# Changing a minibinder against a DUF465 domain-containing protein

The target is a DUF465 domain-containing protein from Comamonadaceae.

Target sequence: MSEGEALRLQRHRDRLLAALQVQDRAALEQAKQDVLQATCLPPGSPALRRALRELSWRMAGLRLPRRPMP

Starting binder: SPYRVRLRSLRRHERRVPPRDRPRFRALLREMDRILDEAAAGRIPSAAELYRRIDAIGSRIQRFLDRVLPGDWASPPIPRAWLEA

Backbone model:
Amino acid sequence: MSEGEALRLQRHRDRLLAALQVQDRAALEQAKQDVLQATCLPPGSPALRRALRELSWRMAGLRLPRRPMP
Amino acid sequence: SPYRVRLRSLRRHERRVPPRDRPRFRALLREMDRILDEAAAGRIPSAAELYRRIDAIGSRIQRFLDRVLPGDWASPPIPRAWLEA
């Protein structure tokens, strides 16, 4: 995986975390969509493809509760 | 739970992991299982903390499999319904 690919992956990971930290449902939905779009684009390296697919699994279980958990 | 489905899917790689590396693989999977048990018990205080823990263990498992499995090991596709939840 190239340095540029690693940086793009890190940006996806950071945007998901940021949306969760501020509890922004629209931002979380957008961050999830950006990951999905990246998995559908023409393939990058096999390592990036695996990383994006793994990230999509991690994001699939992420939900914001109606109120923050204590 | 998507994480429990993913965990079961990951366990299927054990037969392909070299025997000398299997104890480490099992330890990684047990750690993921422990995190999910804590989440189910309500002991993880926020979605952000759950993500941090899942992302950390998932990245360790991915790096492990990238090192020990030949070729391009593949994750199963995510069911679409889970991505919309």

All structures and effects on binding here are computed predictions, not measurements.

## Round 1: S75->E, I78->E

With S75->E and I78->E, predicted affinity decreases sharply. In the binder's C-terminal loop, S75 hydrogen-bonds to target R53 and E54, while I78 rests against target S56, W57 and A60. The variant has no reliable pose, plausibly because a charge suits that largely nonpolar patch poorly. The starting binder remains the template, the best design so far, on which new changes are made.

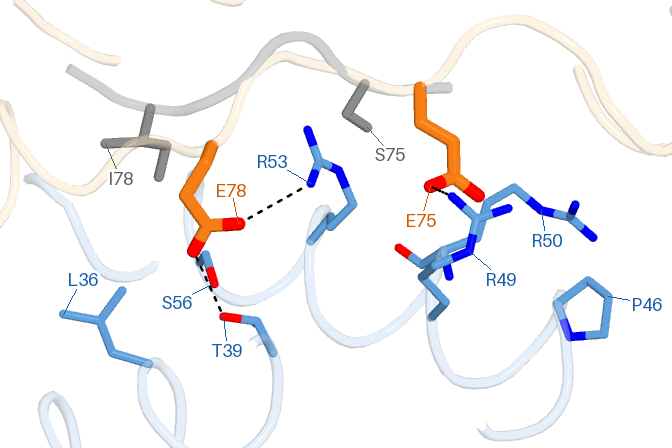
S75->E and I78->E near target R53 and S56, with old side chains gray, new ones orange and target residues blue. These views use one predicted model apiece and draw its polar contacts as dashes; some don't hold up in repeat predictions, and the text doesn't count them.

## Round 2: P2->A, Y3->K, R6->K

The first-helix changes P2->A, Y3->K and R6->K bring a large decrease in predicted affinity. Binder P2 and Y3 cover target R58, A60 and G61, but their replacements make no lasting contact. Lysine 6 still touches target W57, yet lacks arginine's salt bridge to target E54, and the pose shifts. The template stands.

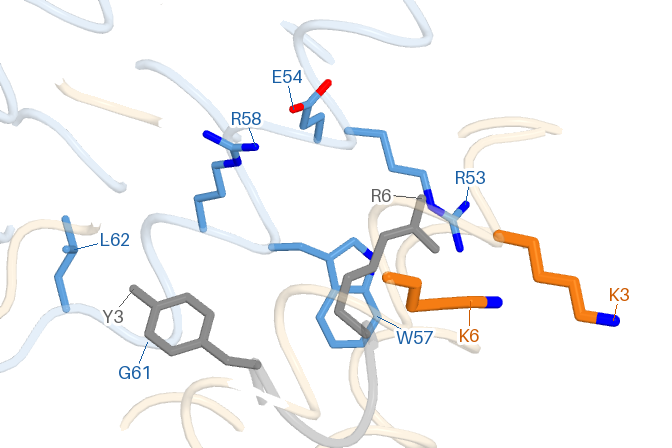
R6->K and Y3->K beside target E54, W57 and R58.

## Round 3: W82->F, L83->F

W82->F and L83->F, near the binder's C-terminus, leave predicted affinity essentially unchanged. Either aromatic ring at position 82 lies against target W57, and F82 adds a backbone hydrogen bond to target R63. F83 keeps target L36 and also reaches M59 and A60. Extra contacts need not mean a better design, and neither change is kept.

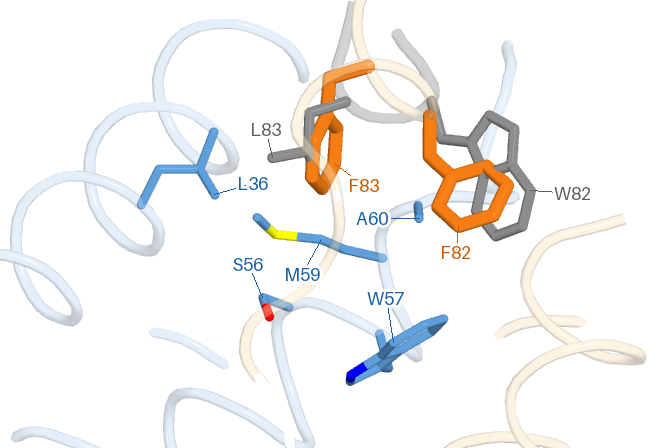
L83->F and W82->F with target L36, W57, M59 and A60.

## Round 4: R52->Y, D72->N

After R52->Y and D72->N, predicted affinity decreases, so both are dropped. In the binder's third helix, tyrosine loses arginine's contact with target L17. In the loop, neutral asparagine cannot reproduce the salt bridges from D72 to target R49 and R50. Either loss could be responsible.

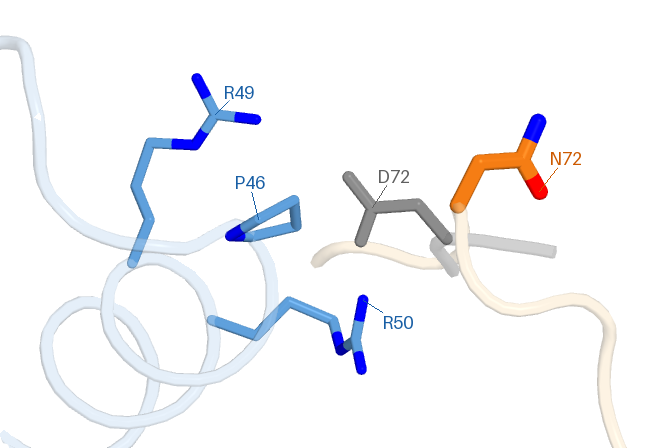
D72->N near target R49 and R50.

## Round 5: P45->E, Y51->E, S75->D

Combining P45->E, Y51->E and S75->D decreases predicted affinity steeply, and the template stays. Binder P45 has no stable target contact, but Y51, on the third helix, nestles among target L16, L17, L20 and L62. Burying a carboxylate among leucines is probably costly, though the S75 hydrogen bonds are also at stake and no dependable pose emerges.

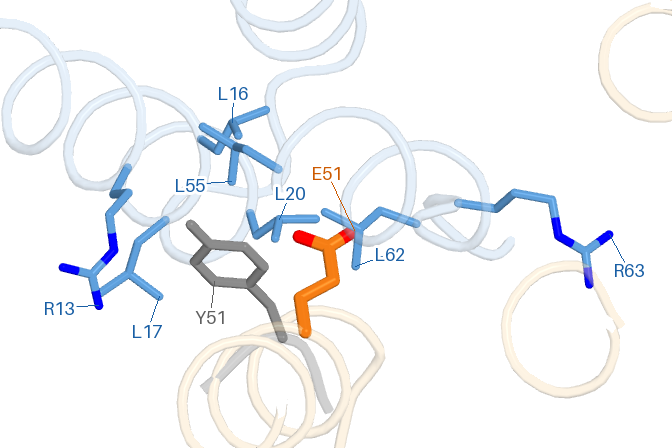
Y51->E, overlaid on the template's pose, among target L16, L17, L20 and L62.

## Round 6: R6->W, W73->G

R6->W with W73->G causes a large decrease in predicted affinity and is discarded. The variant cannot be placed reliably. Tryptophan lacks the charge that pairs binder R6 with target E54, while glycine removes the loop's ring from target R50 and E54, so both changes may weaken the hold on one helix.

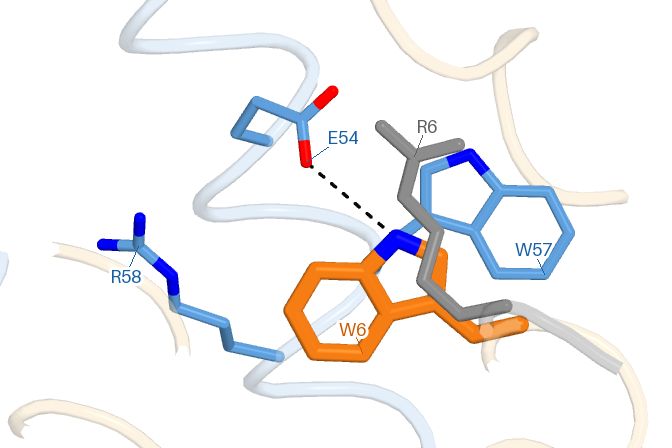
R6->W beside target E54, W57 and R58.

## Round 7: R6->E, I44->A, D72->E

With R6->E, I44->A and D72->E, predicted affinity decreases. Binder positions 6 and 72 lose their salt bridges, and in an altered pose A44 gains a backbone hydrogen bond to target R53. Glutamate 6 may be repelled by target E54. Nothing carries forward.

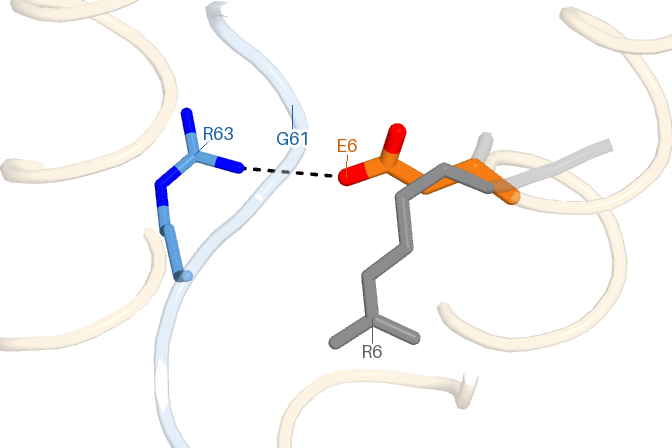
R6->E near target G61 and R63, with the old binder overlaid on the new pose.

## Round 8: D21->H, D37->E, F64->L

D21->H, D37->E and F64->L greatly decrease predicted affinity and are set aside. None of the original residues, in the binder's second and third helices, steadily touches the target, yet the pose becomes uncertain. The contacts do not explain this.

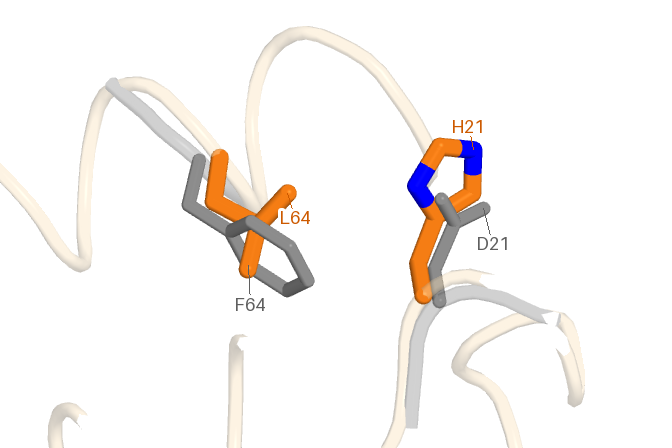
D21->H and F64->L overlaid on the template's pose, with no target residue close enough to draw.

## Round 9: Y51->F, A85->I

With Y51->F and A85->I, predicted affinity increases. Losing the hydroxyl costs binder position 51 its hydrogen bond to the backbone of target R13, but the ring keeps its leucine neighbors and adds target L55. A fully nonpolar ring may fit this cluster better. Terminal I85 only grazes target E29, K32 and R63, although its contribution cannot be separated. This variant becomes the template.

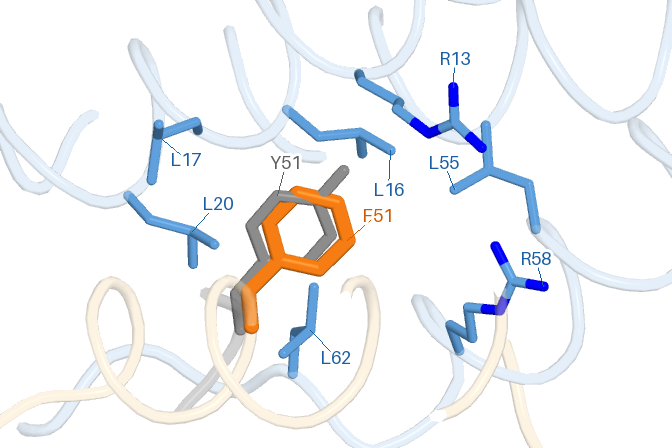
Y51->F among target R13, L16, L17, L20, L55 and L62.

## Round 10: F51->E, Q62->L, I78->E

Together, F51->E, Q62->L and I78->E decrease predicted affinity sharply, leaving no trustworthy pose. Two hydrophobic binder contacts become charged, and leucine cannot supply the hydrogen bond from third-helix Q62 to target R58. Any of these could matter, and the template is retained.

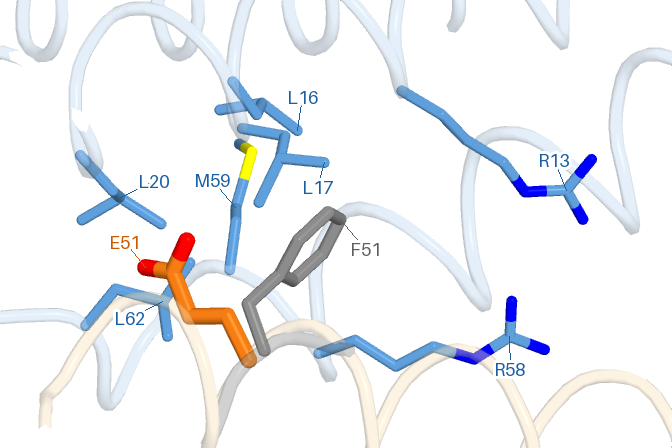
F51->E, overlaid on the template's pose, near target L16, L17, L20 and L62.

## Round 11: A74->G, I78->E

A74->G and I78->E produce a steep decrease in predicted affinity and are not kept. The pose is unresolved. Binder A74 merely brushes target R50, making the charge at position 78, beside target W57, the likelier cause, though glycine may also loosen the loop.

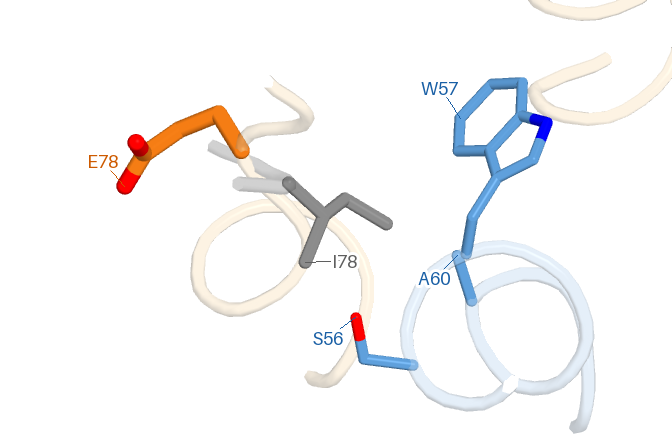
I78->E beside target S56, W57 and A60.

## Round 12: D66->Y, I78->M

After D66->Y and I78->M, predicted affinity decreases greatly. Tyrosine removes the third-helix charge that pairs with target R50. Methionine stays hydrophobic, but is longer and more flexible than isoleucine and may sit less well against target W57. Without a reliable pose, both explanations are tentative. The template holds.

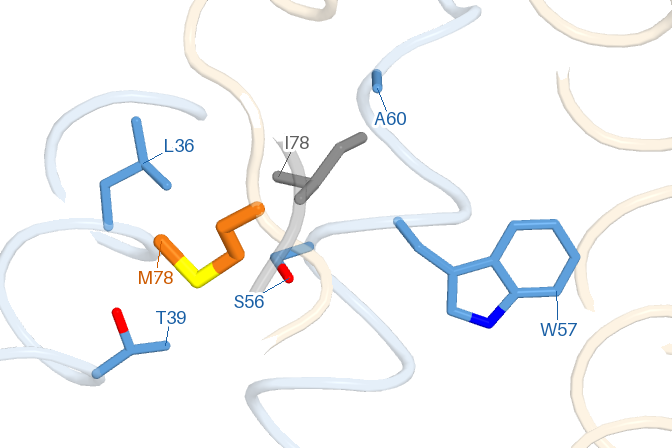
I78->M near target L36, S56, W57 and A60.

## Round 13: D55->N, W73->F

D55->N plus W73->F decreases predicted affinity by a wide margin, and both are dropped. Binder D55 forms salt bridges with target R13 and R58; asparagine keeps its shape without its charge. Phenylalanine offers target R50 and E54 less surface than tryptophan. Even these conservative changes leave the pose undetermined.

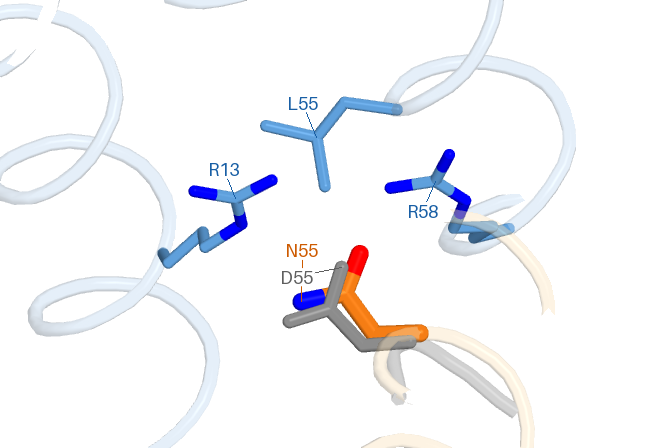
D55->N, overlaid on the template's pose, near target R13 and R58.

## Round 14: F51->M, E84->Q

The pair F51->M and E84->Q gives a large decrease in predicted affinity, with no dependable pose. Binder E84 only skims target R63 in this template, which suggests, without proving, that the target's leucine cluster prefers a rigid ring to flexible methionine. Neither change is adopted.

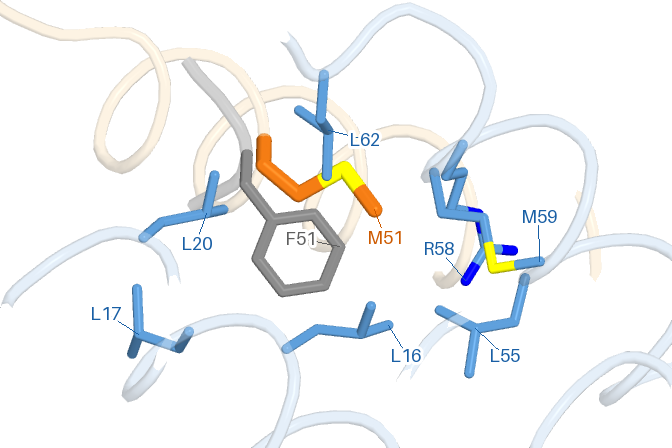
F51->M, overlaid on the template's pose, among target L16, L17, L20 and L55.

## Round 15: P2->Y, R6->I

With P2->Y and R6->I, predicted affinity decreases steeply. Packing survives: binder Y2 touches target G61 as well as A60, and I6 still meets target W57. The salt bridge to target E54 disappears, however, hinting that packing cannot replace arginine's charged tip. The template stays.

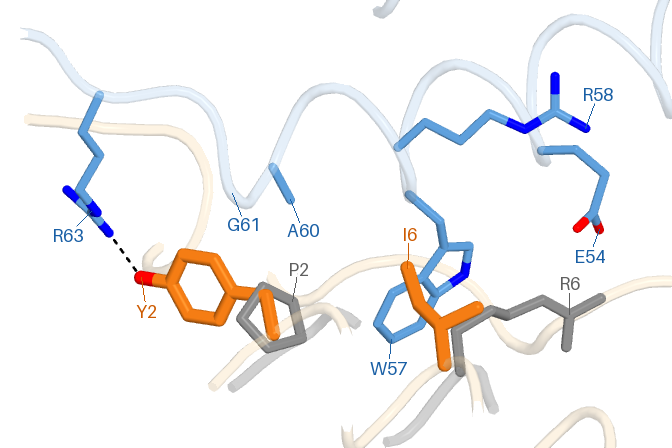
P2->Y and R6->I with target E54, W57, A60 and G61.

## Round 16: F51->E, Q62->D, S75->D

F51->E, Q62->D and S75->D strongly decrease predicted affinity and are discarded. No reliable pose forms. Glutamate would again face the target's leucines, and aspartate 75 may repel target E54, to which serine hydrogen-bonds. Any attraction between binder D62 and target R58 apparently fails to compensate.

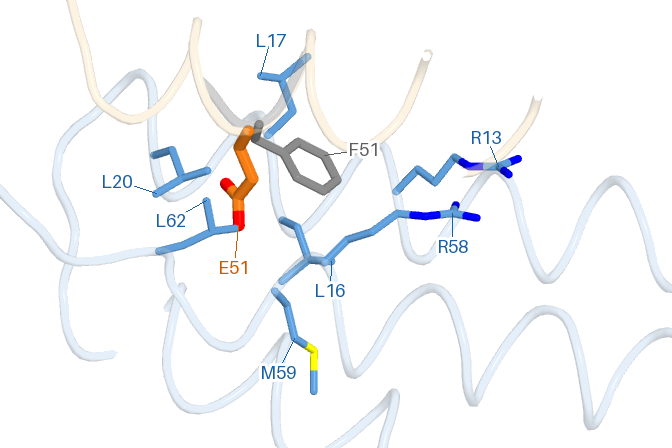
F51->E, overlaid on the template's pose, beside target L17, L20 and R58.

## Round 17: F64->L, I78->V, I85->H

F64->L, I78->V and I85->H increase predicted affinity, and all enter the template. Valine preserves a branched, nonpolar side chain against target S56 and W57, though it loses A60 here. Binder position 64 still makes no stable target contact, and H85 just grazes target E29. The contacts offer no clear reason for the gain.

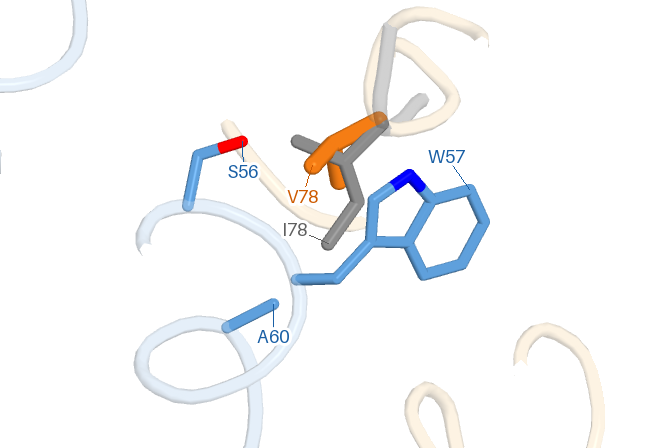
I78->V beside target S56, W57 and A60.

## Round 18: I54->T, Q62->A

After I54->T and Q62->A, predicted affinity increases greatly, giving a new template. Both third-helix side chains shrink: T54 hardly reaches target R58, and A62 gives up contacts with target A51, E54 and R58. Elsewhere, binder V5 regains target W57, and D72 gains a salt bridge to target R53. Smaller residues may let the partners settle together differently, but neither change is tested alone.

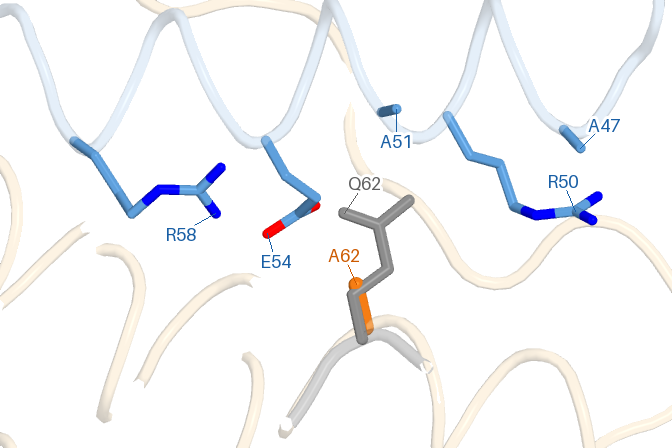
Q62->A near target A51, E54 and R58.

## Round 19: P76->L, E84->I

P76->L and E84->I decrease predicted affinity sharply and are not retained. In the current template, P76 makes a backbone hydrogen bond to target W57, while E84 has backbone hydrogen bonds to target K32 and A60 and a salt bridge to R63. Losing proline's rigidity and glutamate's charge may unsettle the loop; the variant's pose is uncertain.

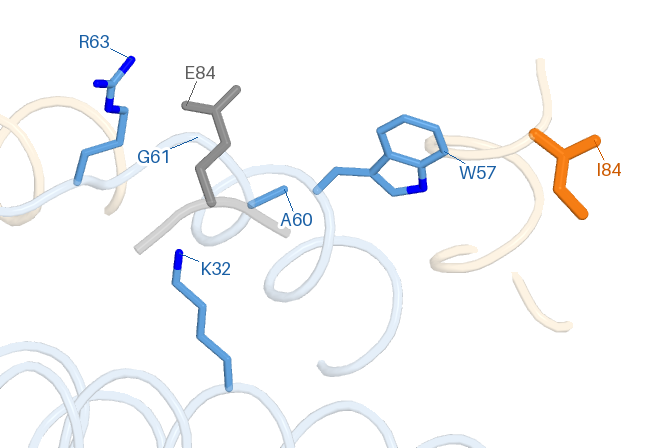
E84->I, overlaid on the template's pose, near target K32, A60 and R63.

## The resulting design

The best design comes from round 18. It carries Y51->F, I54->T, Q62->A, F64->L, I78->V and A85->H, with a confidently modelled interface and far higher predicted affinity than the start.

Final binder: SPYRVRLRSLRRHERRVPPRDRPRFRALLREMDRILDEAAAGRIPSAAELFRRTDAIGSRIARLLDRVLPGDWASPPVPRAWLEH

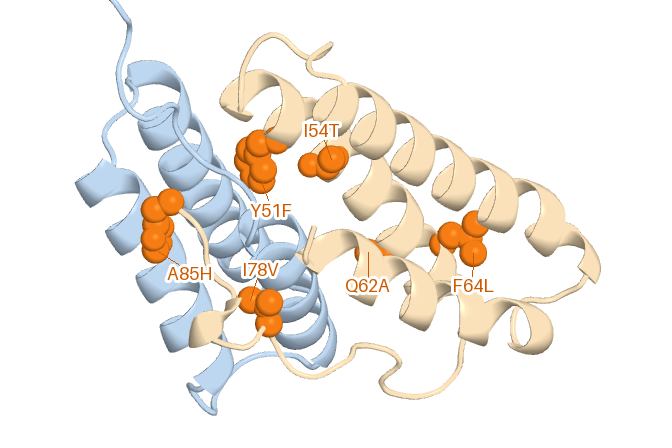
The final complex, with the target pale blue, the binder pale orange and side chains that differ from the start as orange spheres.

## What this target wants

The predictions favor an aromatic ring, preferably phenylalanine, at binder position 51 in the target's leucine cluster, and a branched, nonpolar valine or isoleucine at 78 beside target W57. Around these they favor complementary charges: binder R6 for target E54, D55 for target R13 and R58, D66 for target R50, D72 for target R49 and R53, and E84 for target R63. They also favor keeping binder W73, S75 and P76 in the loop, and pairing smaller residues at 54 and 62.

Designs fare worse in the predictions when they put acids at binder positions 51, 75 or 78, replace R6, or neutralize the acids facing the target's arginines. Because every round combines changes, each preference for a single position remains an inference.